# Designing a minibinder for a bacterial TRASH domain-containing protein

Our target is a bacterial TRASH domain-containing protein: MLGVRVSISQTDEKGMETMALAKDPVCGMTVDPDLVHTQKSEYESKTYYFCSPGCKEAFDKEPDKYVSPSEAG

The binder starts out as: QSAADLIAEIMELLERILLRLRRAARLKKKYGKKARKAIRREIRAIRRLIAETERKIQQLAQMPGTEFWVRMFNETLALNREEAAELAQ

Here is the predicted structure of the unmutated complex.
């Protein structure tokens, strides 16, 4: 768990899905996947979370713009 | 005060709201009605932070080139209010 960024830290050893905080790929804000109103989309078999419908809308229109392809991987 | 500084301040306030919402949701999930007073205390703090955040968003809206951020922040607050209301029942 050498993640320096929140989005790569999933520190829940008690129960899986004590969801780590995530980062909105459009605006960079921290979001909580466990909150009922957190917006989400699936793209290329990954789930992305958003702080707002506006960020989700922007992502859905151009997901490749906000997904930094760790394409080497 | 620049728009970038104000955006950063608003983002910090929104993160504080998020963490309190997360705490309140976890209290409700773990303890249910036993945690009602603690949850309502969190909700009061959240509402104060929302009010402060609204004032800063209004300030940001007076600056050019901020329409995307203002819309996004207002939508986030609207969702925060709904989450808080559901937790406070």
């Amino acid at each position: 768990m050498l993640g320096v960024r929140v989005s790569i830290s999933q520190t829940d050893e008690k129960g899986m899905e004590t969801m780590a905080l995530a980062k909105d790929p459009v605006c960079g804000m921290t979001v909580d996947p466990d909150l009922v109103h957190t917006q989400k989309s699936e793209y290329e078999s990954k789930t992305y979370y958003f702080c707002s419908p506006g960020c989700k809308e922007a992502f859905d229109k151009e997901p490749d713009k906000y997904v930094s392809p760790s394409e080497a991987g | 005060q620049s728009a970038a500084d104000l955006i950063a301040e608003i983002m910090e306030l929104l993160e504080r709201i998020l963490l309190r919402l997360r705490r309140a949701a976890r209290l409700k999930k773990k303890y249910g009605k036993k945690a009602r007073k603690a949850i309502r205390r969190e909700i009061r703090a959240i509402r104060r932070l929302i009010a402060e955040t609204e004032r800063k968003i209004q300030q940001l809206a007076q600056m050019p080139g901020t329409e995307f951020w203002v819309r996004m922040f207002n939508e986030t607050l609207a969702l925060n209010r709904e989450e808080a209301a559901e937790l406070a029942q």

Every structure and outcome here comes from a computer model, and none is measured.

## The two contact helices

We begin with E15Y+E75R+E83L. On the binder, E15 grazes target T30, E75 rests on target P53 and hydrogen-bonds to the G54 backbone, and E83 bonds to the backbone of target V36 and H37.

The variant scores far below the starting design, which remains our incumbent. All three new side chains touch the target, but those backbone bonds vanish, as does a salt bridge from binder R71 to target E57. The lost polar contacts are plausible culprits, though we cannot divide the blame.

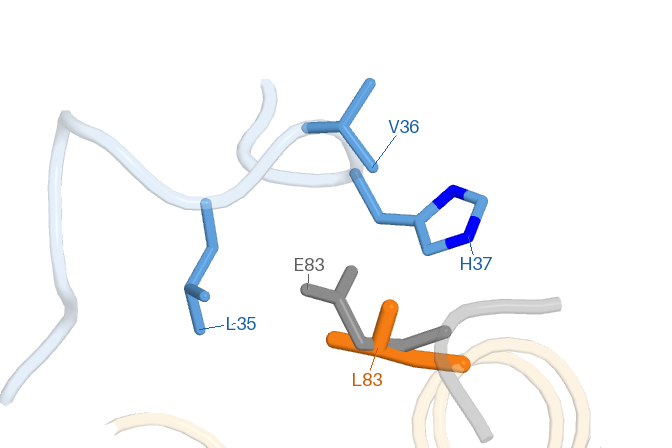
E83L beside target L35, V36 and H37, with the old side chain gray, the new one orange and the target's residues blue. In every panel, a dashed line is a polar contact in that particular model; the text counts only contacts that most of the models share.

Next is L14N, at a leucine on helix 1 that leans on target M29. The interface deteriorates. Asparagine still reaches M29, but a polar amide is probably a poorer partner for a greasy methionine.

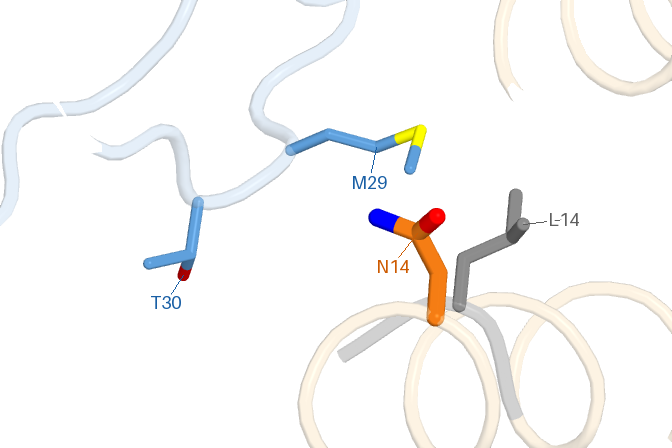
L14N beside target M29 and T30.

## The rim near target K14 and M16

Now consider K29R+K30R+E86D. Neither lysine has a lasting contact with the target, while E86 hydrogen-bonds to target H37.

The interface improves, and we carry all three mutations forward. R29 lies against target M16, R30 meets target K14 and forms a salt bridge with E13, and D86 keeps the histidine bond. Arginine's broad charged group may help it engage this rim, but the variant cannot tell us which mutation matters.

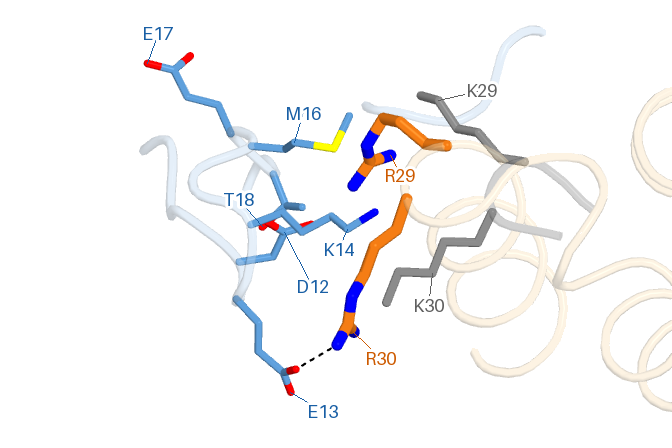
K29R and K30R near target E13, K14 and M16.

## Around the target's cysteines

M72K changes a helix 3 methionine that, in this incumbent, only brushes target S52 and C55. The variant scores about level, so methionine stays. Lysine settles against target C27, C51 and C55, while binder M11 and F73 lose touch with target M29. Perhaps the gains and losses cancel.

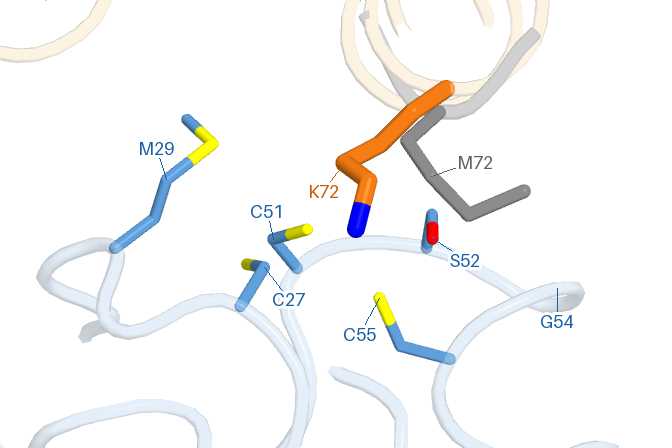
M72K among target C27, M29, C51 and C55.

One turn along, E75L replaces the glutamate that sits on target P53 and bonds to the G54 backbone. It scores far below the incumbent. Leucine merely skims that stretch, and a new contact between binder L79 and target P53 does not compensate. G54 lies at the start of a helix, where exposed backbone amides welcome a carboxylate, so the lost hydrogen bond is the likely cost.

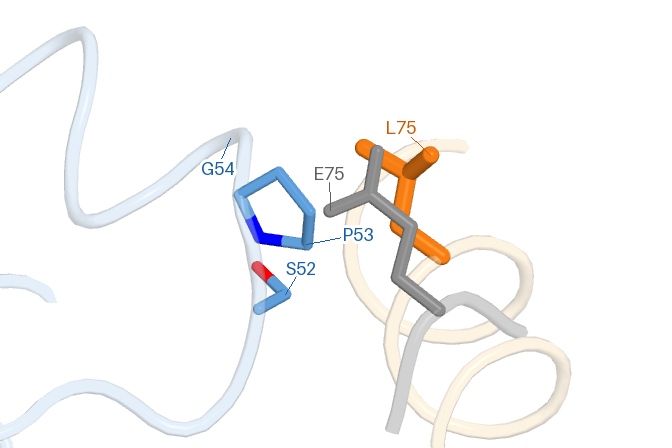
E75L beside target S52, P53 and G54.

## Along helix 1

Take L18E+L21I+Y31F. Binder L18 lies across target T30, V31 and D32, binder L21 touches target L35, and Y31 has no stable partner.

The interface deteriorates sharply, and the model cannot place the binder reliably, so we have no new contacts to inspect. A negative charge beside target D32 is a reasonable suspect, but that is only a guess.

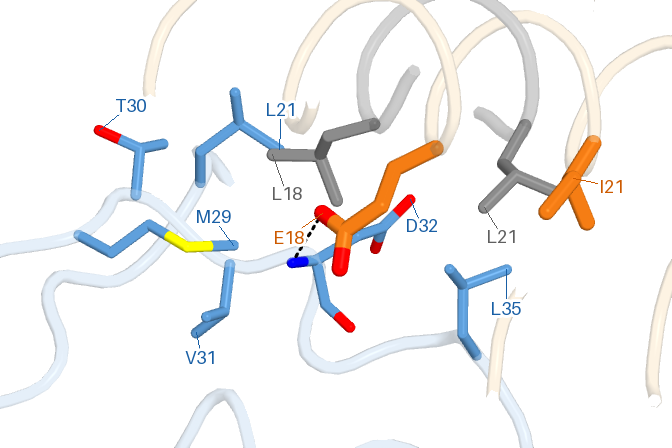
L18E and L21I with target T30, V31, D32 and L35.

R29K restores the original lysine in place of the arginine touching target M16. The result is essentially unchanged, and the incumbent keeps R29. The M16 contact disappears, which suggests that it contributes little and that the earlier gain owes more to K30R, E86D or both.

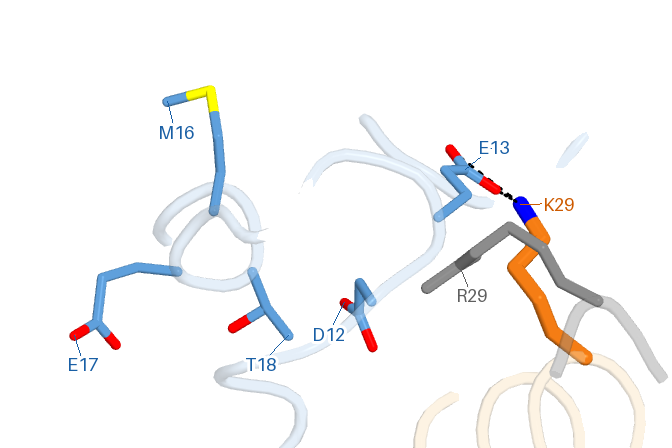
R29K near target M16 and T18.

Y31A removes an aromatic ring that has no steady hold on the target. This scores on a par with the incumbent and is not retained. Alanine makes no contact either, so the position seems peripheral.

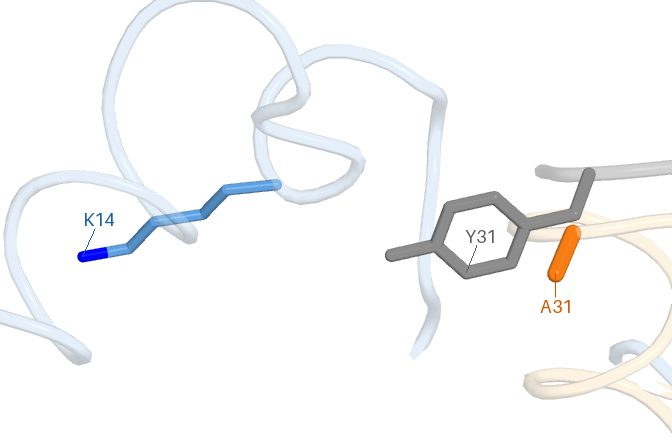
Y31A with target K14.

## Target C51 and binder helix 2

With T76N, we alter a threonine that hydrogen-bonds to the backbone of target C51. The variant scores above the incumbent and takes its place. Asparagine preserves the bond and also nestles against C51. Its longer polar side chain apparently fits a little more snugly, and here a single mutation earns the credit.

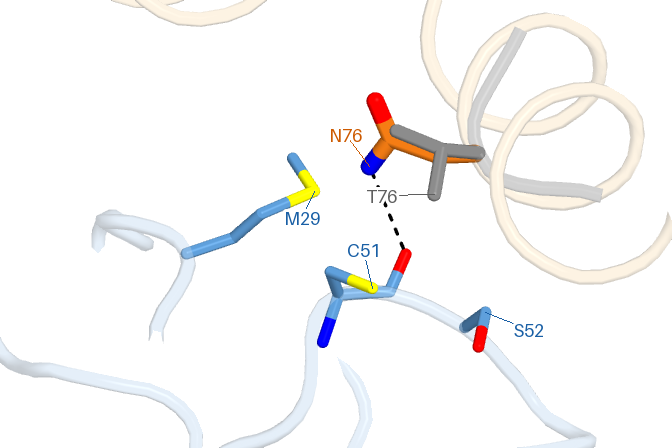
T76N beside target M29, C51 and S52.

K56L changes a helix 2 lysine that sits away from the target. The interface holds steady, and lysine stays. Leucine is also out of reach, which probably explains the indifference.

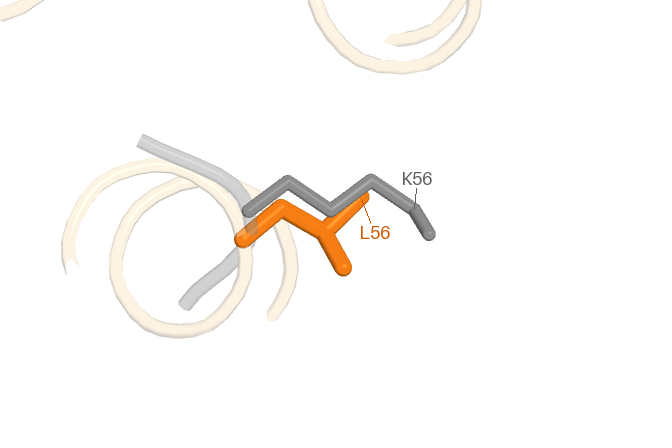
K56L, with no target residue close enough to draw.

## From target K14 to D32

Now try R22H. The arginine forms a salt bridge with target D32, bonds to the backbone of target M19 and rests against target L21.

This scores below the incumbent. Histidine still touches L21 and hydrogen-bonds to D32, but the salt bridge and backbone bond are gone. Shorter and mostly neutral, it seems unable to do all of arginine's jobs.

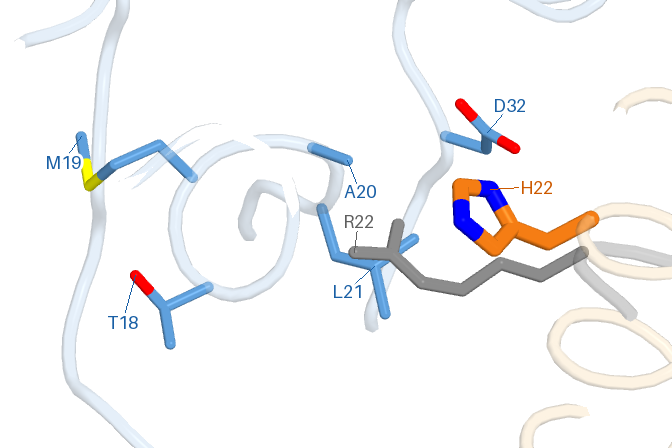
R22H among target M19, L21 and D32.

L19N+R29Y+R30S changes three residues with only glancing contacts in the current incumbent: L19 with target L21, R29 with target M16 and T18, and R30 with target K14.

The interface deteriorates. Y29 and S30 lie against M16 and K14, respectively, and N19 has no partner. Meanwhile, binder L18 loses target D32, and binder R22 loses its backbone bond. Disturbing those neighbors may outweigh anything gained at the rim.

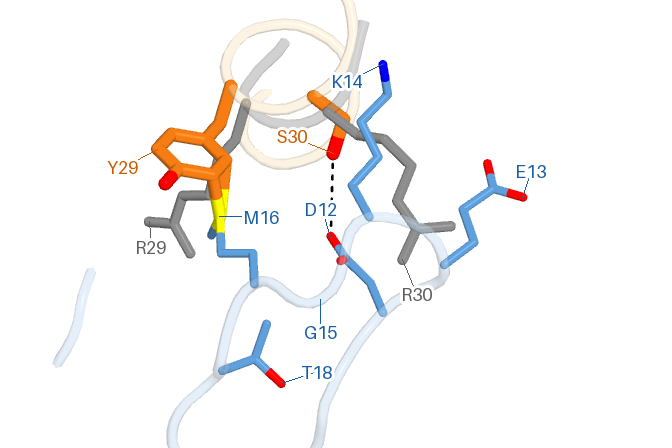
R29Y and R30S near target E13, K14 and M16.

## The loop around target H37

E83I replaces the glutamate that lies along target L35, V36 and H37 and bonds to the backbone of the last two. It scores below the incumbent. Isoleucine retains only the L35 contact, and binder L21 and L79 each lose a contact too. The loop appears to need a hydrogen-bond acceptor.

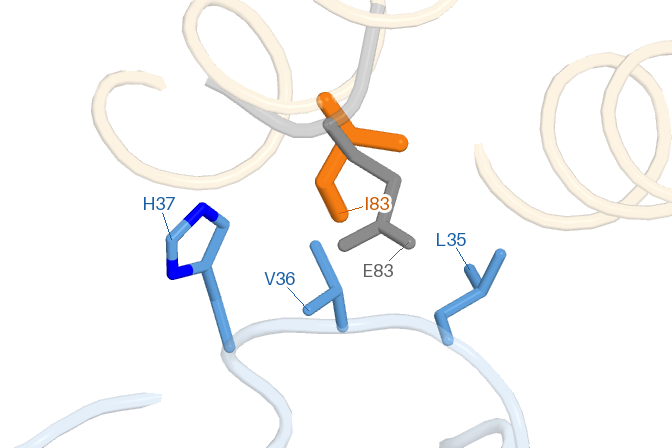
E83I beside target L35, V36 and H37.

Then comes L18M+E75Y+E82Q. L18 covers target T30 through D32, E75 engages target P53 and G54, and E82 touches target H37.

The deterioration is large. Methionine trades target V31 for target L21, tyrosine keeps P53 without the G54 bond, and glutamine lets go of H37. Losing E75 fits what we see with E75L, although the other mutations may contribute.

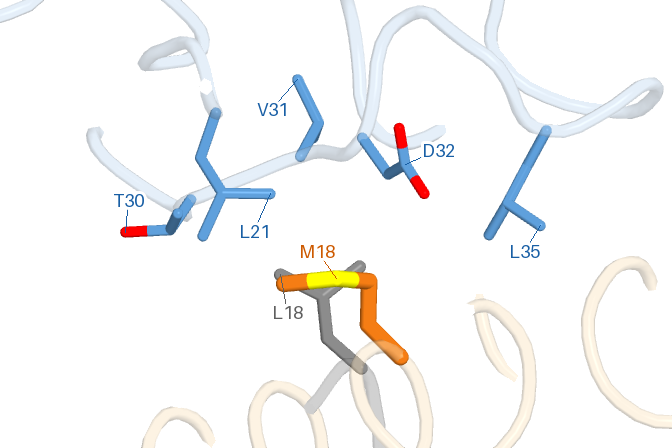
L18M among target L21, T30, V31 and D32.

E83F puts an aromatic ring where glutamate bonds to the backbone of target V36 and H37. The variant scores far below the incumbent. Phenylalanine touches L35, V36 and H37, yet makes neither hydrogen bond, and binder L21 parts from target L35. Covering the same surface seems no substitute for satisfying the backbone, and the ring's bulk may add to the cost.

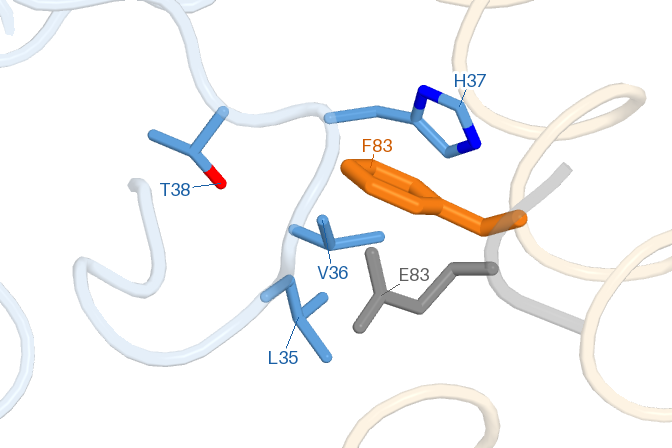
E83F beside target L35, V36, H37 and T38.

## The edge near target V26

F68E puts a charge in place of a ring that lightly brushes target V26 and C55. It scores about the same as the incumbent and is not adopted. Glutamate has no stable contact, binder W69 slips off target C27, and N76 loses its close fit against target C51. The contacts do not explain why these losses cost so little.

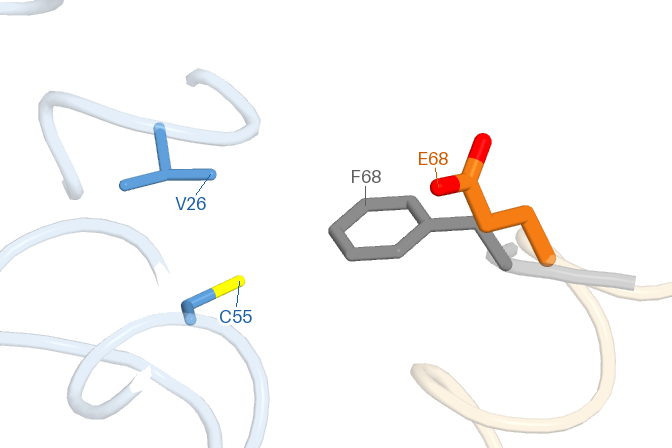
F68E near target V26 and C55.

## What this target asks of a binder

The best design carries K29R+K30R+T76N+E86D and scores far above the start, with a confidently predicted interface: QSAADLIAEIMELLERILLRLRRAARLKRRYGKKARKAIRREIRAIRRLIAETERKIQQLAQMPGTEFWVRMFNENLALNREEAADLAQ

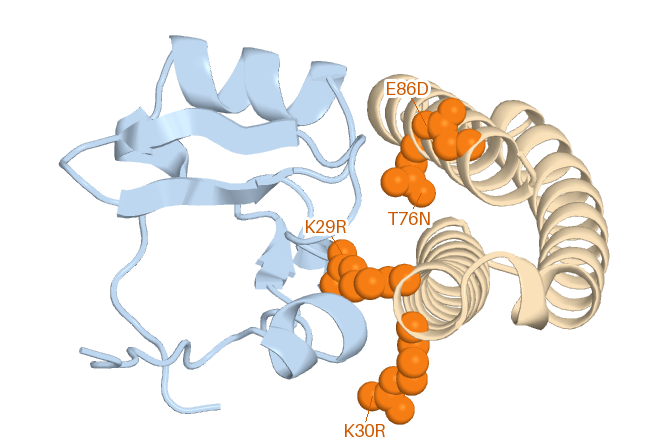
The final complex, with the target pale blue, the binder pale orange and side chains that differ from the start as orange spheres.

The predictions favor a nonpolar center flanked by well-placed polar groups. In the best design, binder M11, L14, M72 and F73 gather around target M29, while L18 and L21 cover target T30 through D32 and L35. Of these, L14 has the clearest individual case for staying hydrophobic, whereas position 72 tolerates lysine.

Around that center, the model prefers side chains that bond to the target's backbone: glutamate at 75 for G54, glutamate at 83 for V36 and H37, asparagine at 76 for C51, and arginine at 22 for M19, along with its salt bridge to D32. R30 and D86 belong to a favorable combination, while positions 29, 31, 56 and 68 tolerate the single mutations we see. For predicted binding, avoid a polar amide at 14, histidine at 22 and, above all, hydrophobic replacements for the glutamates at 75 and 83.